# Replacements in a minibinder for a bacterial DUF192 protein

The target is a DUF192 domain-containing protein from bacteria.

Target sequence: MYPPAVPPTVRLVNQRTGETVAARVSVADSFWSRFRGLMFRRPLEPGEGLWIQPCSSIHMLGMRFAIDAIFLDHDGRVLKVARGVRPWLGLAAARGARSVVELPAGSAAAIQPGNRLEAVPVP

Starting binder sequence: MPFDAERHARRLARRYGLSREEYEFALTEARMLRALRERLGDAYPREALATLEEALPPDPEADPGADLQAYVMRDQLREMLR

Folding the sequences together gives this model.
Amino acid sequence: MYPPAVPPTVRLVNQRTGETVAARVSVADSFWSRFRGLMFRRPLEPGEGLWIQPCSSIHMLGMRFAIDAIFLDHDGRVLKVARGVRPWLGLAAARGARSVVELPAGSAAAIQPGNRLEAVPVP
Amino acid sequence: MPFDAERHARRLARRYGLSREEYEFALTEARMLRALRERLGDAYPREALATLEEALPPDPEADPGADLQAYVMRDQLREMLR
């Protein structure tokens, strides 16, 4: 079975503020999408991100750039924001998390636990 | 004693029914953990295990919608630090 040629992409919106957190977030819905997504790759561009599910923890082995990681419950509610997770040795996890959004470092500066993030299909 | 990454990745592949691609990822991860431990000692493996033990339930079967990668890594770290 071949993986999808292009992963699904959504716009990530903070429902509390109406602000777009990231314009082009790729949705990774398999164990292997994460492996091929960010590991050993170029840094994310502003507005890019990766939404990984199921996911409750991240490690940065093989990662060459720092990220912000937003841990979400099954309803898209922010449980934890790990900012500036270091390349290679960075670690983060959140109990109860069902998914994680990975963004360029600094991109989650306005996001707080309790915010609710919504995926809007990209036209 | 060096950590036998290849043996443990095969054992975890059987335990969790990993596909070939999942097994190859688990093996890559185990080899990175071994190299890191050999270079920098146990500090990172211990922190990583503590992080996963805090975030994950003790029993994967009690975790609907399980993050399989996290359980594989936890098991590798548990064995590495035994």

All structures and binding effects described here are computed rather than measured.

## Phe25Lys and Asp67Ser

Predict how the binder replacements Phe25Lys and Asp67Ser affect complex formation relative to the reference, meaning the best design so far (here, the starting binder).

Result: Complex formation is predicted to be strongly disfavoured, so the reference stays. The binder's Phe25, in helix 2, rests against target Phe31 and Phe35, while its loop residue Asp67 hydrogen-bonds to target Ser56. The mutant cannot be placed reliably. Putting a charge among aromatic rings and shortening a hydrogen-bond acceptor could both contribute.

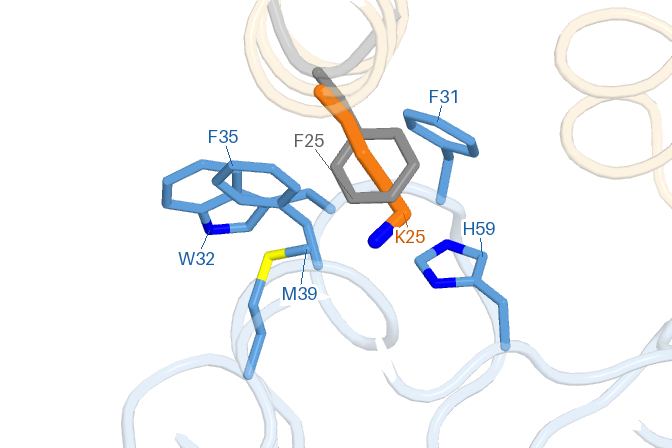
Phe25Lys, with the old side chain in gray, the new in orange, and target residues including Phe31, Trp32 and Phe35 in blue. The close-ups each come from a single predicted structure, whose polar contacts are dashed; the text goes by what most predictions agree on, which may be fewer bonds.

## Pro2Arg, Ala55Gly and Asp67Ser

Do Pro2Arg, Ala55Gly and Asp67Ser give this binder better affinity than the reference has?

Result: No, predicted affinity is poorer, and the mutant is dropped. Binder Ser67 only grazes the target, losing aspartate's hydrogen bonds to target Ser56. In helix 3, binder Gly55 trades packing on target Ala93 and Ala94 for a backbone hydrogen bond with target Arg95. Binder position 2 makes no lasting contact either way.

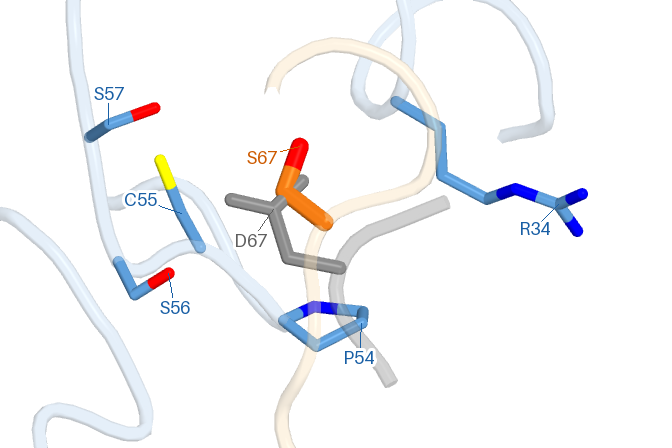
Asp67Ser beside target Pro54, Cys55 and Ser56.

## Leu33Val and Ala48Tyr

Would the mutant with Leu33Val and Ala48Tyr be preferred over the reference for engaging the target?

Result: Yes, it is predicted to bind better and becomes the reference. In helix 3, binder Ala48 reaches only target Leu91, whereas tyrosine also reaches target His59. The ring's broader coverage of these strand residues plausibly outweighs the looser contact of binder Val33 with target Leu61, though neither replacement is tested alone.

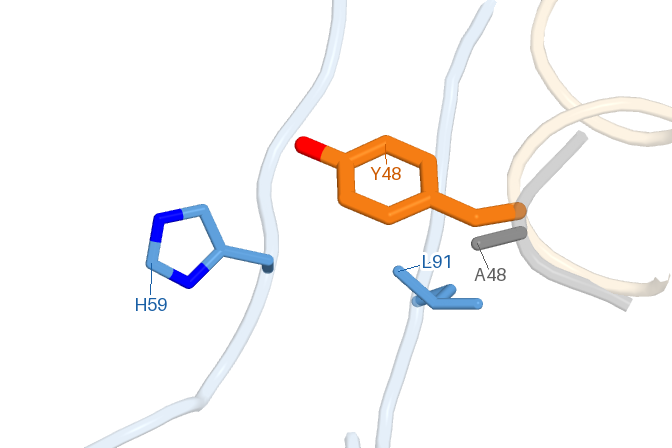
Ala48Tyr with target His59 and Leu91.

## Glu22Val and Gln69Arg

Predict the effect of Glu22Val and Gln69Arg on complex formation.

Result: Complex formation is predicted to be essentially unaffected, and the reference stays. Binder position 22, in helix 2, exchanges a hydrogen bond to target Ser30 for packing against target Phe31. In helix 4, binder Arg69 hydrogen-bonds to target Ser33, which glutamine only brushes. The gains and losses may cancel.

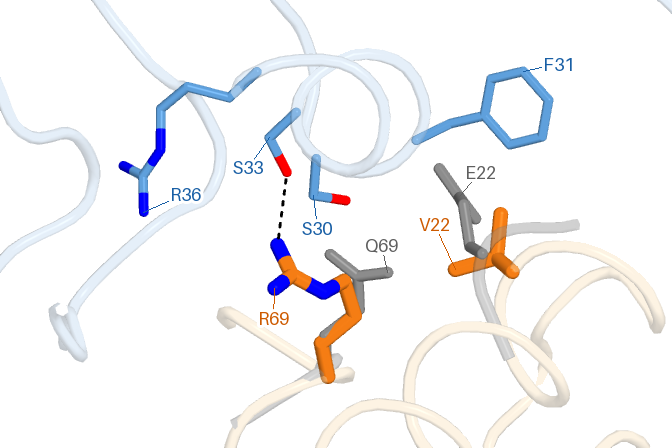
Gln69Arg and Glu22Val near target Ser30, Phe31 and Ser33.

## Tyr48Leu and Thr51Ile

Do Tyr48Leu and Thr51Ile improve on the reference's affinity?

Result: No, predicted affinity is far poorer, and neither is kept. Binder Leu48 holds on to target Leu91 but loses target His59. Binder Ile51 spreads across target Leu91, Ala92 and Ala93, while binder Ala55 loses its contact with that last residue. Extra aliphatic packing apparently cannot stand in for the ring.

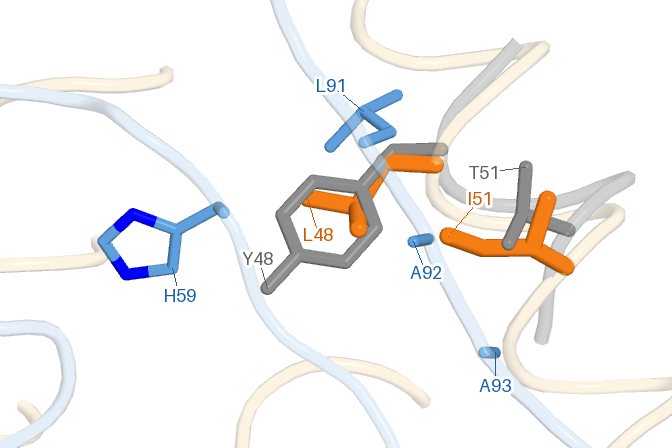
Thr51Ile and Tyr48Leu with target His59, Leu91, Ala92 and Ala93.

## Phe25Asp and Asp67Leu

Would a mutant carrying Phe25Asp and Asp67Leu be preferred over the reference?

Result: No, the reference is predicted to bind far better and is retained. Its Phe25 lies against target Arg34, and its Asp67 hydrogen-bonds to target Ser56. Neither new residue keeps a stable contact, and the binder shifts on the target. Aspartate offers little packing surface and leucine's side chain cannot hydrogen-bond, so both anchors are probably weakened.

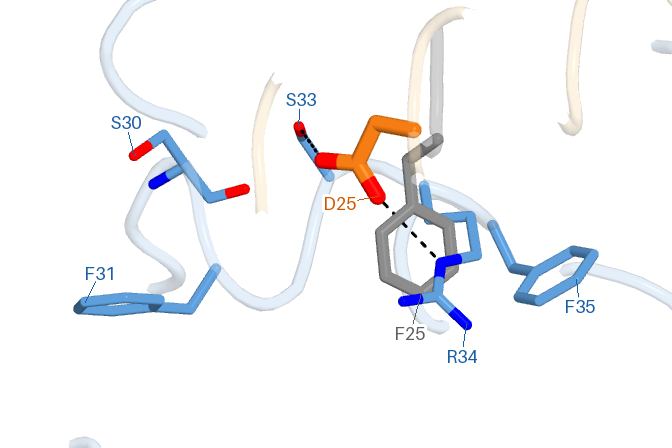
Phe25Asp near target Phe31, Arg34 and Phe35.

## Glu22Tyr, Met32Tyr and Gln69Asn

Predict how Glu22Tyr, Met32Tyr and Gln69Asn change complex formation.

Result: Complex formation is predicted to be disfavoured, so the reference stands. Binder Met32, in helix 2, packs against target Leu61, but tyrosine merely skims target Leu38, suggesting that a rigid ring fits poorly here. Binder Tyr22 meets target Phe31 in place of a hydrogen bond to target Ser30, and binder position 69 remains marginal.

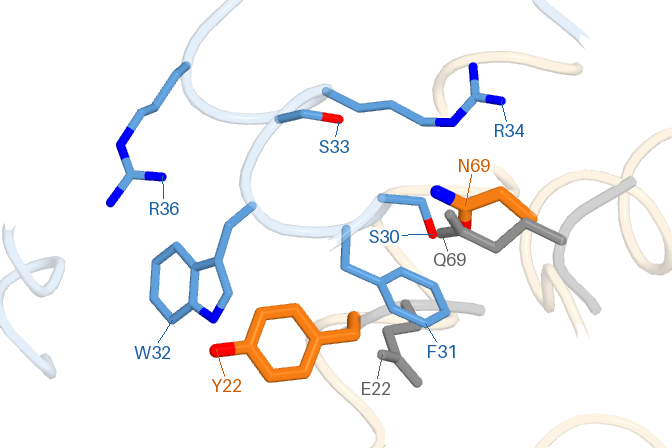
Glu22Tyr and Gln69Asn near target Ser30, Phe31, Ser33 and Arg34.

## Glu54Arg and Ala66Met

Do Glu54Arg and Ala66Met give better affinity than the reference has?

Result: Yes, predicted affinity is better, and this mutant becomes the reference. Binder position 54, in helix 3, keeps its backbone hydrogen bond to target Arg95, and binder loop position 66 still only brushes target Pro54. Elsewhere, binder Phe25 moves from target Arg34 to target Phe35. The contacts at the replaced positions do not explain the gain.

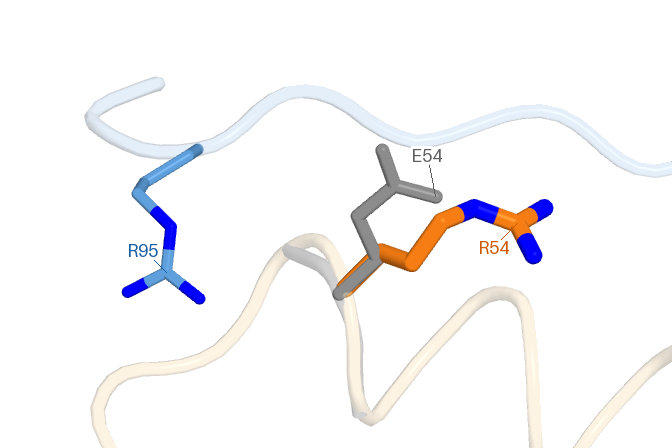
Glu54Arg beside target Arg95.

## Arg54Gln and Asp67Thr

Would the mutant with Arg54Gln and Asp67Thr be preferred for engaging the target?

Result: No, the reference is predicted to bind better and stays. Binder Gln54 preserves the backbone bond to target Arg95, but binder Thr67 loses the packing on target Cys55 and the hydrogen bonds to the backbone and side chain of target Ser56. As with serine, a hydroxyl seems a poor substitute for the carboxylate.

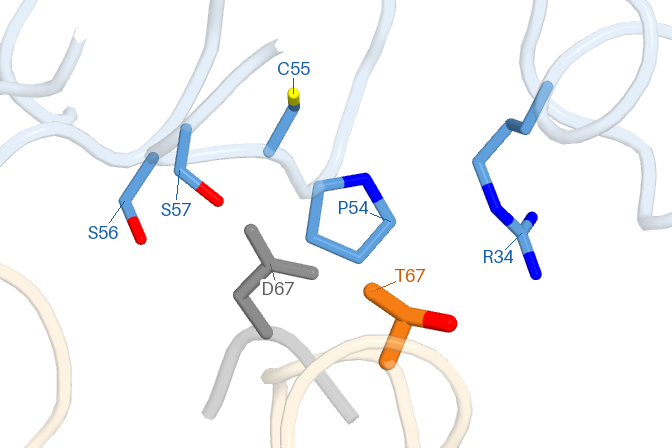
Asp67Thr beside target Pro54, Cys55 and Ser56.

## Glu29Thr and Tyr48Leu

Predict the effect of Glu29Thr and Tyr48Leu on complex formation.

Result: Complex formation is predicted to be strongly disfavoured, and the mutant is discarded. In the reference, target His59 has both a hydrogen bond with binder Glu29, in helix 2, and packing from binder Tyr48. No trustworthy arrangement emerges for the mutant, possibly because the histidine loses these partners together.

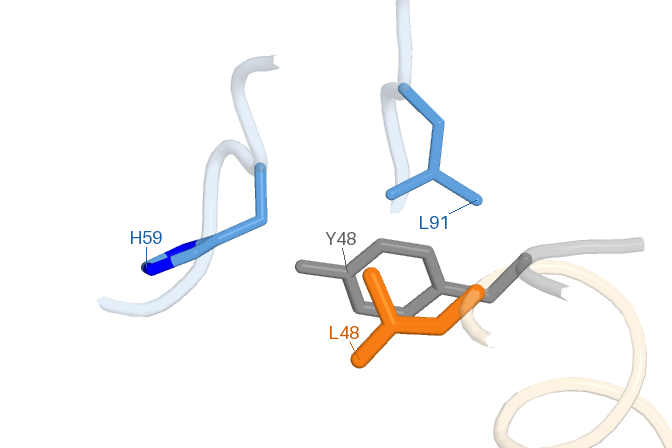
Tyr48Leu with target His59 and Leu91.

## Glu29Arg, Tyr44Phe and Glu47Arg

Do Glu29Arg, Tyr44Phe and Glu47Arg raise affinity above that of the reference?

Result: No, predicted affinity is much poorer, and none is kept. In helix 3, binder Phe44 retains tyrosine's contacts with target Leu61, Leu89 and Leu91, and binder Arg47 adds a hydrogen bond to the backbone of target Leu89. Binder Arg29 lies against target His59 and Leu61 without glutamate's hydrogen bond, making this charge reversal the likeliest cause.

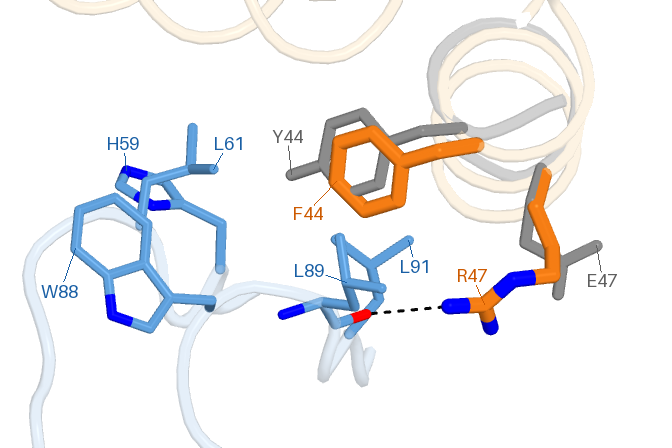
Tyr44Phe and Glu47Arg with target Leu61, Leu89 and Leu91.

## Tyr44Ile and Tyr48Phe

Would a mutant carrying Tyr44Ile and Tyr48Phe be preferred over the reference?

Result: No, the reference is predicted to bind much better and remains. Binder Tyr44 covers target Leu61, Leu89 and Leu91, whereas isoleucine scarcely reaches target Leu89. Binder Phe48 now sits on those leucines and leaves target His59. Covering both the leucine patch and the histidine probably takes a large side chain at each position.

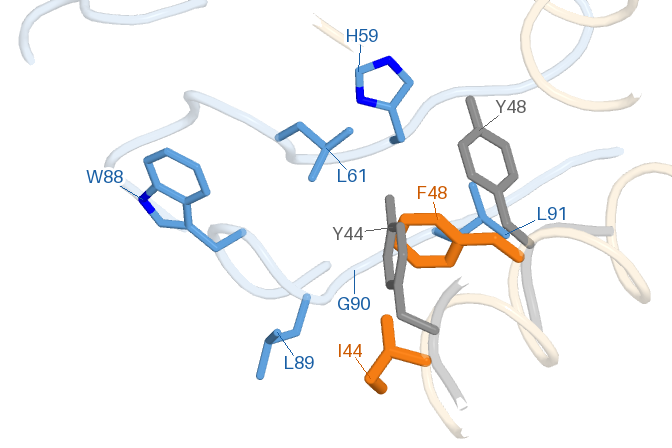
Tyr48Phe and Tyr44Ile with target His59, Leu61, Leu89 and Leu91.

## Glu47Lys and Arg54Leu

Predict how Glu47Lys and Arg54Leu affect complex formation.

Result: Complex formation is predicted to be disfavoured, leaving the reference in place. Binder Lys47 leans on target Leu91 as glutamate does, while binder Leu54 loses the backbone hydrogen bond to target Arg95. Either that loss or the charge reversal at binder position 47 could be responsible.

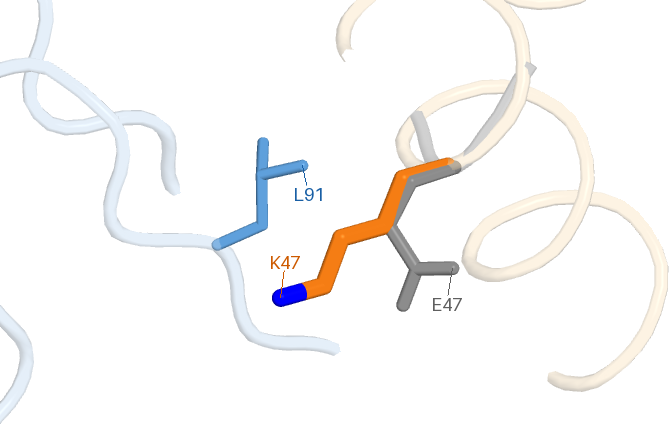
Glu47Lys beside target Leu91.

## Tyr48Ala and Arg54Glu

Do Tyr48Ala and Arg54Glu give this binder better affinity than the reference has?

Result: No, predicted affinity is far poorer, and the mutant is dropped. Both replacements restore starting residues. Binder Glu54 keeps the backbone bond to target Arg95, but binder Ala48 touches target Leu91 without reaching target His59. The missing ring is the more likely cause.

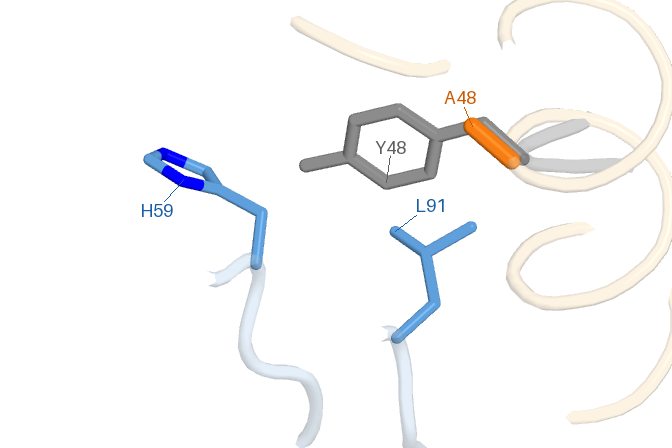
Tyr48Ala with target His59 and Leu91.

## Tyr48Phe and Pro57Glu

Would the mutant with Tyr48Phe and Pro57Glu be preferred for engaging the target?

Result: No; neither design is predicted to bind appreciably better, so the reference stays. Binder Phe48 maintains contact with target His59 and Leu91, suggesting that the ring matters more than the hydroxyl. Binder loop residue Glu57 forms a salt bridge with target Arg95, which proline only grazes. That bridge may add little, or may mask a small loss.

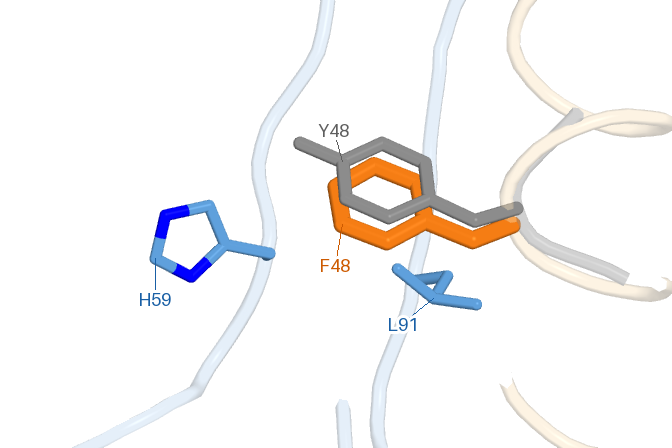
Tyr48Phe with target His59 and Leu91.

## Leu52Glu and Arg54Leu

Predict the effect of Leu52Glu and Arg54Leu on complex formation.

Result: Complex formation is predicted to be strongly disfavoured, and neither is kept. The binder settles differently, its position 52 losing a faint contact with target Ser57 and its Leu54 lacking the backbone bond to target Arg95. Binder Leu52 may help seat helix 3 in a way that charged glutamate cannot, though the contacts do not establish this.

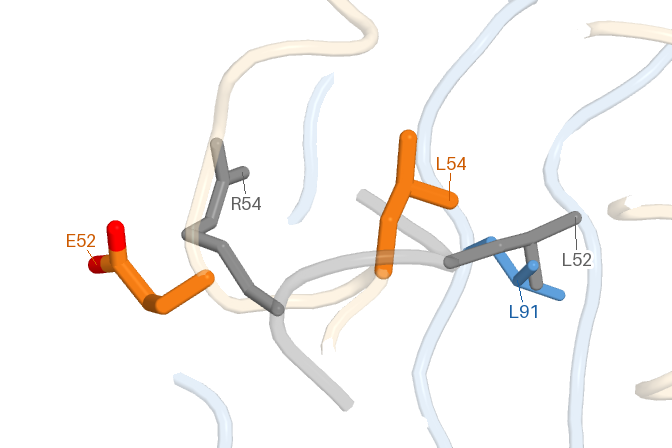
Arg54Leu and Leu52Glu near target Leu91, with the old binder laid onto the new pose.

## Tyr48Phe and Asp67Arg

Do Tyr48Phe and Asp67Arg improve on the reference's affinity?

Result: No, predicted affinity is much poorer, so the reference stands. The mutant's placement is too uncertain for its contacts to be read. Since binder Phe48 is tolerated alongside Pro57Glu, suspicion falls on Asp67Arg, which puts a long, positive side chain where a short, negative one hydrogen-bonds to target Ser56.

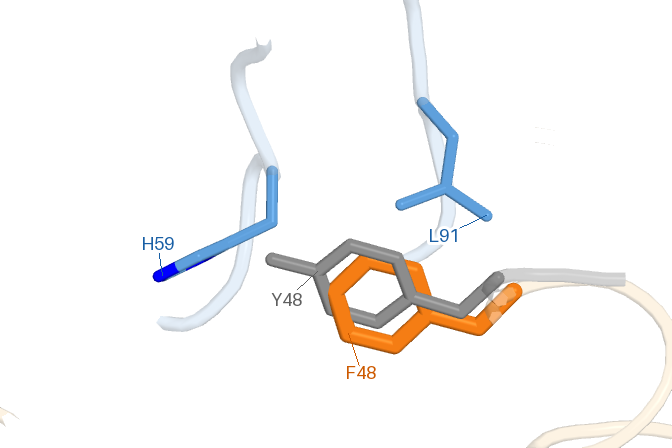
Tyr48Phe with target His59 and Leu91, the mutant laid onto the earlier design's pose.

## Met32Ile, Arg54Glu and Ala70Gly

Would a mutant carrying Met32Ile, Arg54Glu and Ala70Gly be preferred over the reference?

Result: Yes, it is predicted to bind better and becomes the reference. Binder Ile32 keeps target Leu61 but gives up target Met39, binder Glu54 retains the backbone bond to target Arg95, and binder Gly70, in helix 4, hardly meets the target. The new contacts lie elsewhere: binder Leu18 and Glu29 engage target Trp32, and binder Phe25 reaches target Arg36. A closer fit to this target helix may explain the gain, which cannot be assigned to any single replacement.

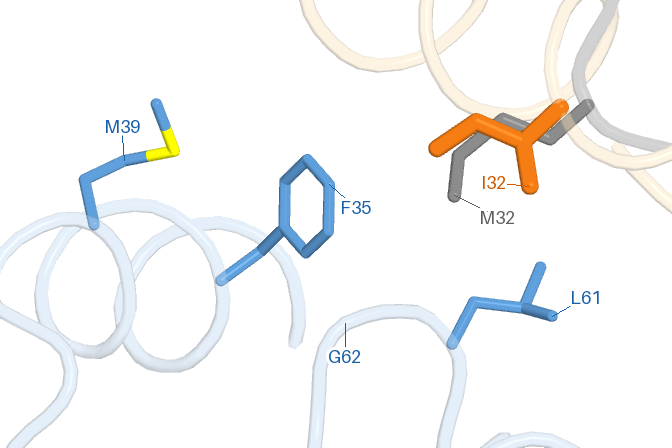
Met32Ile with target Phe35, Met39 and Leu61.

## The final design

This last reference is the best design overall and is predicted to bind far better than the starting binder. It carries Met32Ile, Leu33Val, Ala48Tyr, Ala66Met and Ala70Gly, with binder position 54 back at glutamate.

Final binder sequence: MPFDAERHARRLARRYGLSREEYEFALTEARIVRALRERLGDAYPREYLATLEEALPPDPEADPGMDLQGYVMRDQLREMLR

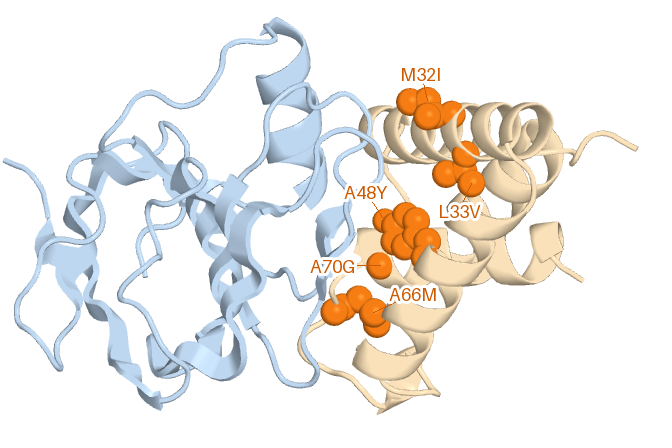
The whole final complex, with the target pale blue, the binder pale orange and side chains that differ from the start as orange spheres.

## What this target wants from a binder

The predictions favour aromatic rings at binder positions 44 and 48, the first covering target Leu61, Leu89 and Leu91, the second spanning target His59 and Leu91. In helix 2, they favour binder Phe25 against the target helix bearing Trp32, Phe35 and Arg36, binder Glu29 as a hydrogen-bond partner for target His59 and Trp32, and isoleucine or methionine at binder position 32 against target Leu61.

Binder position 54 makes a backbone hydrogen bond to target Arg95 and accommodates either glutamate or arginine. Binder Asp67 also appears worth keeping: every mutant replacing it is predicted to bind worse, although its bonds to target Ser56 are not among the final design's steady contacts.

Because replacements always come in groups, these preferences are inferences. With that caution, the predictions argue against aliphatic side chains at binder positions 44 and 48, charge at 25 or 52, threonine or arginine at 29, tyrosine at 32 and leucine at 54.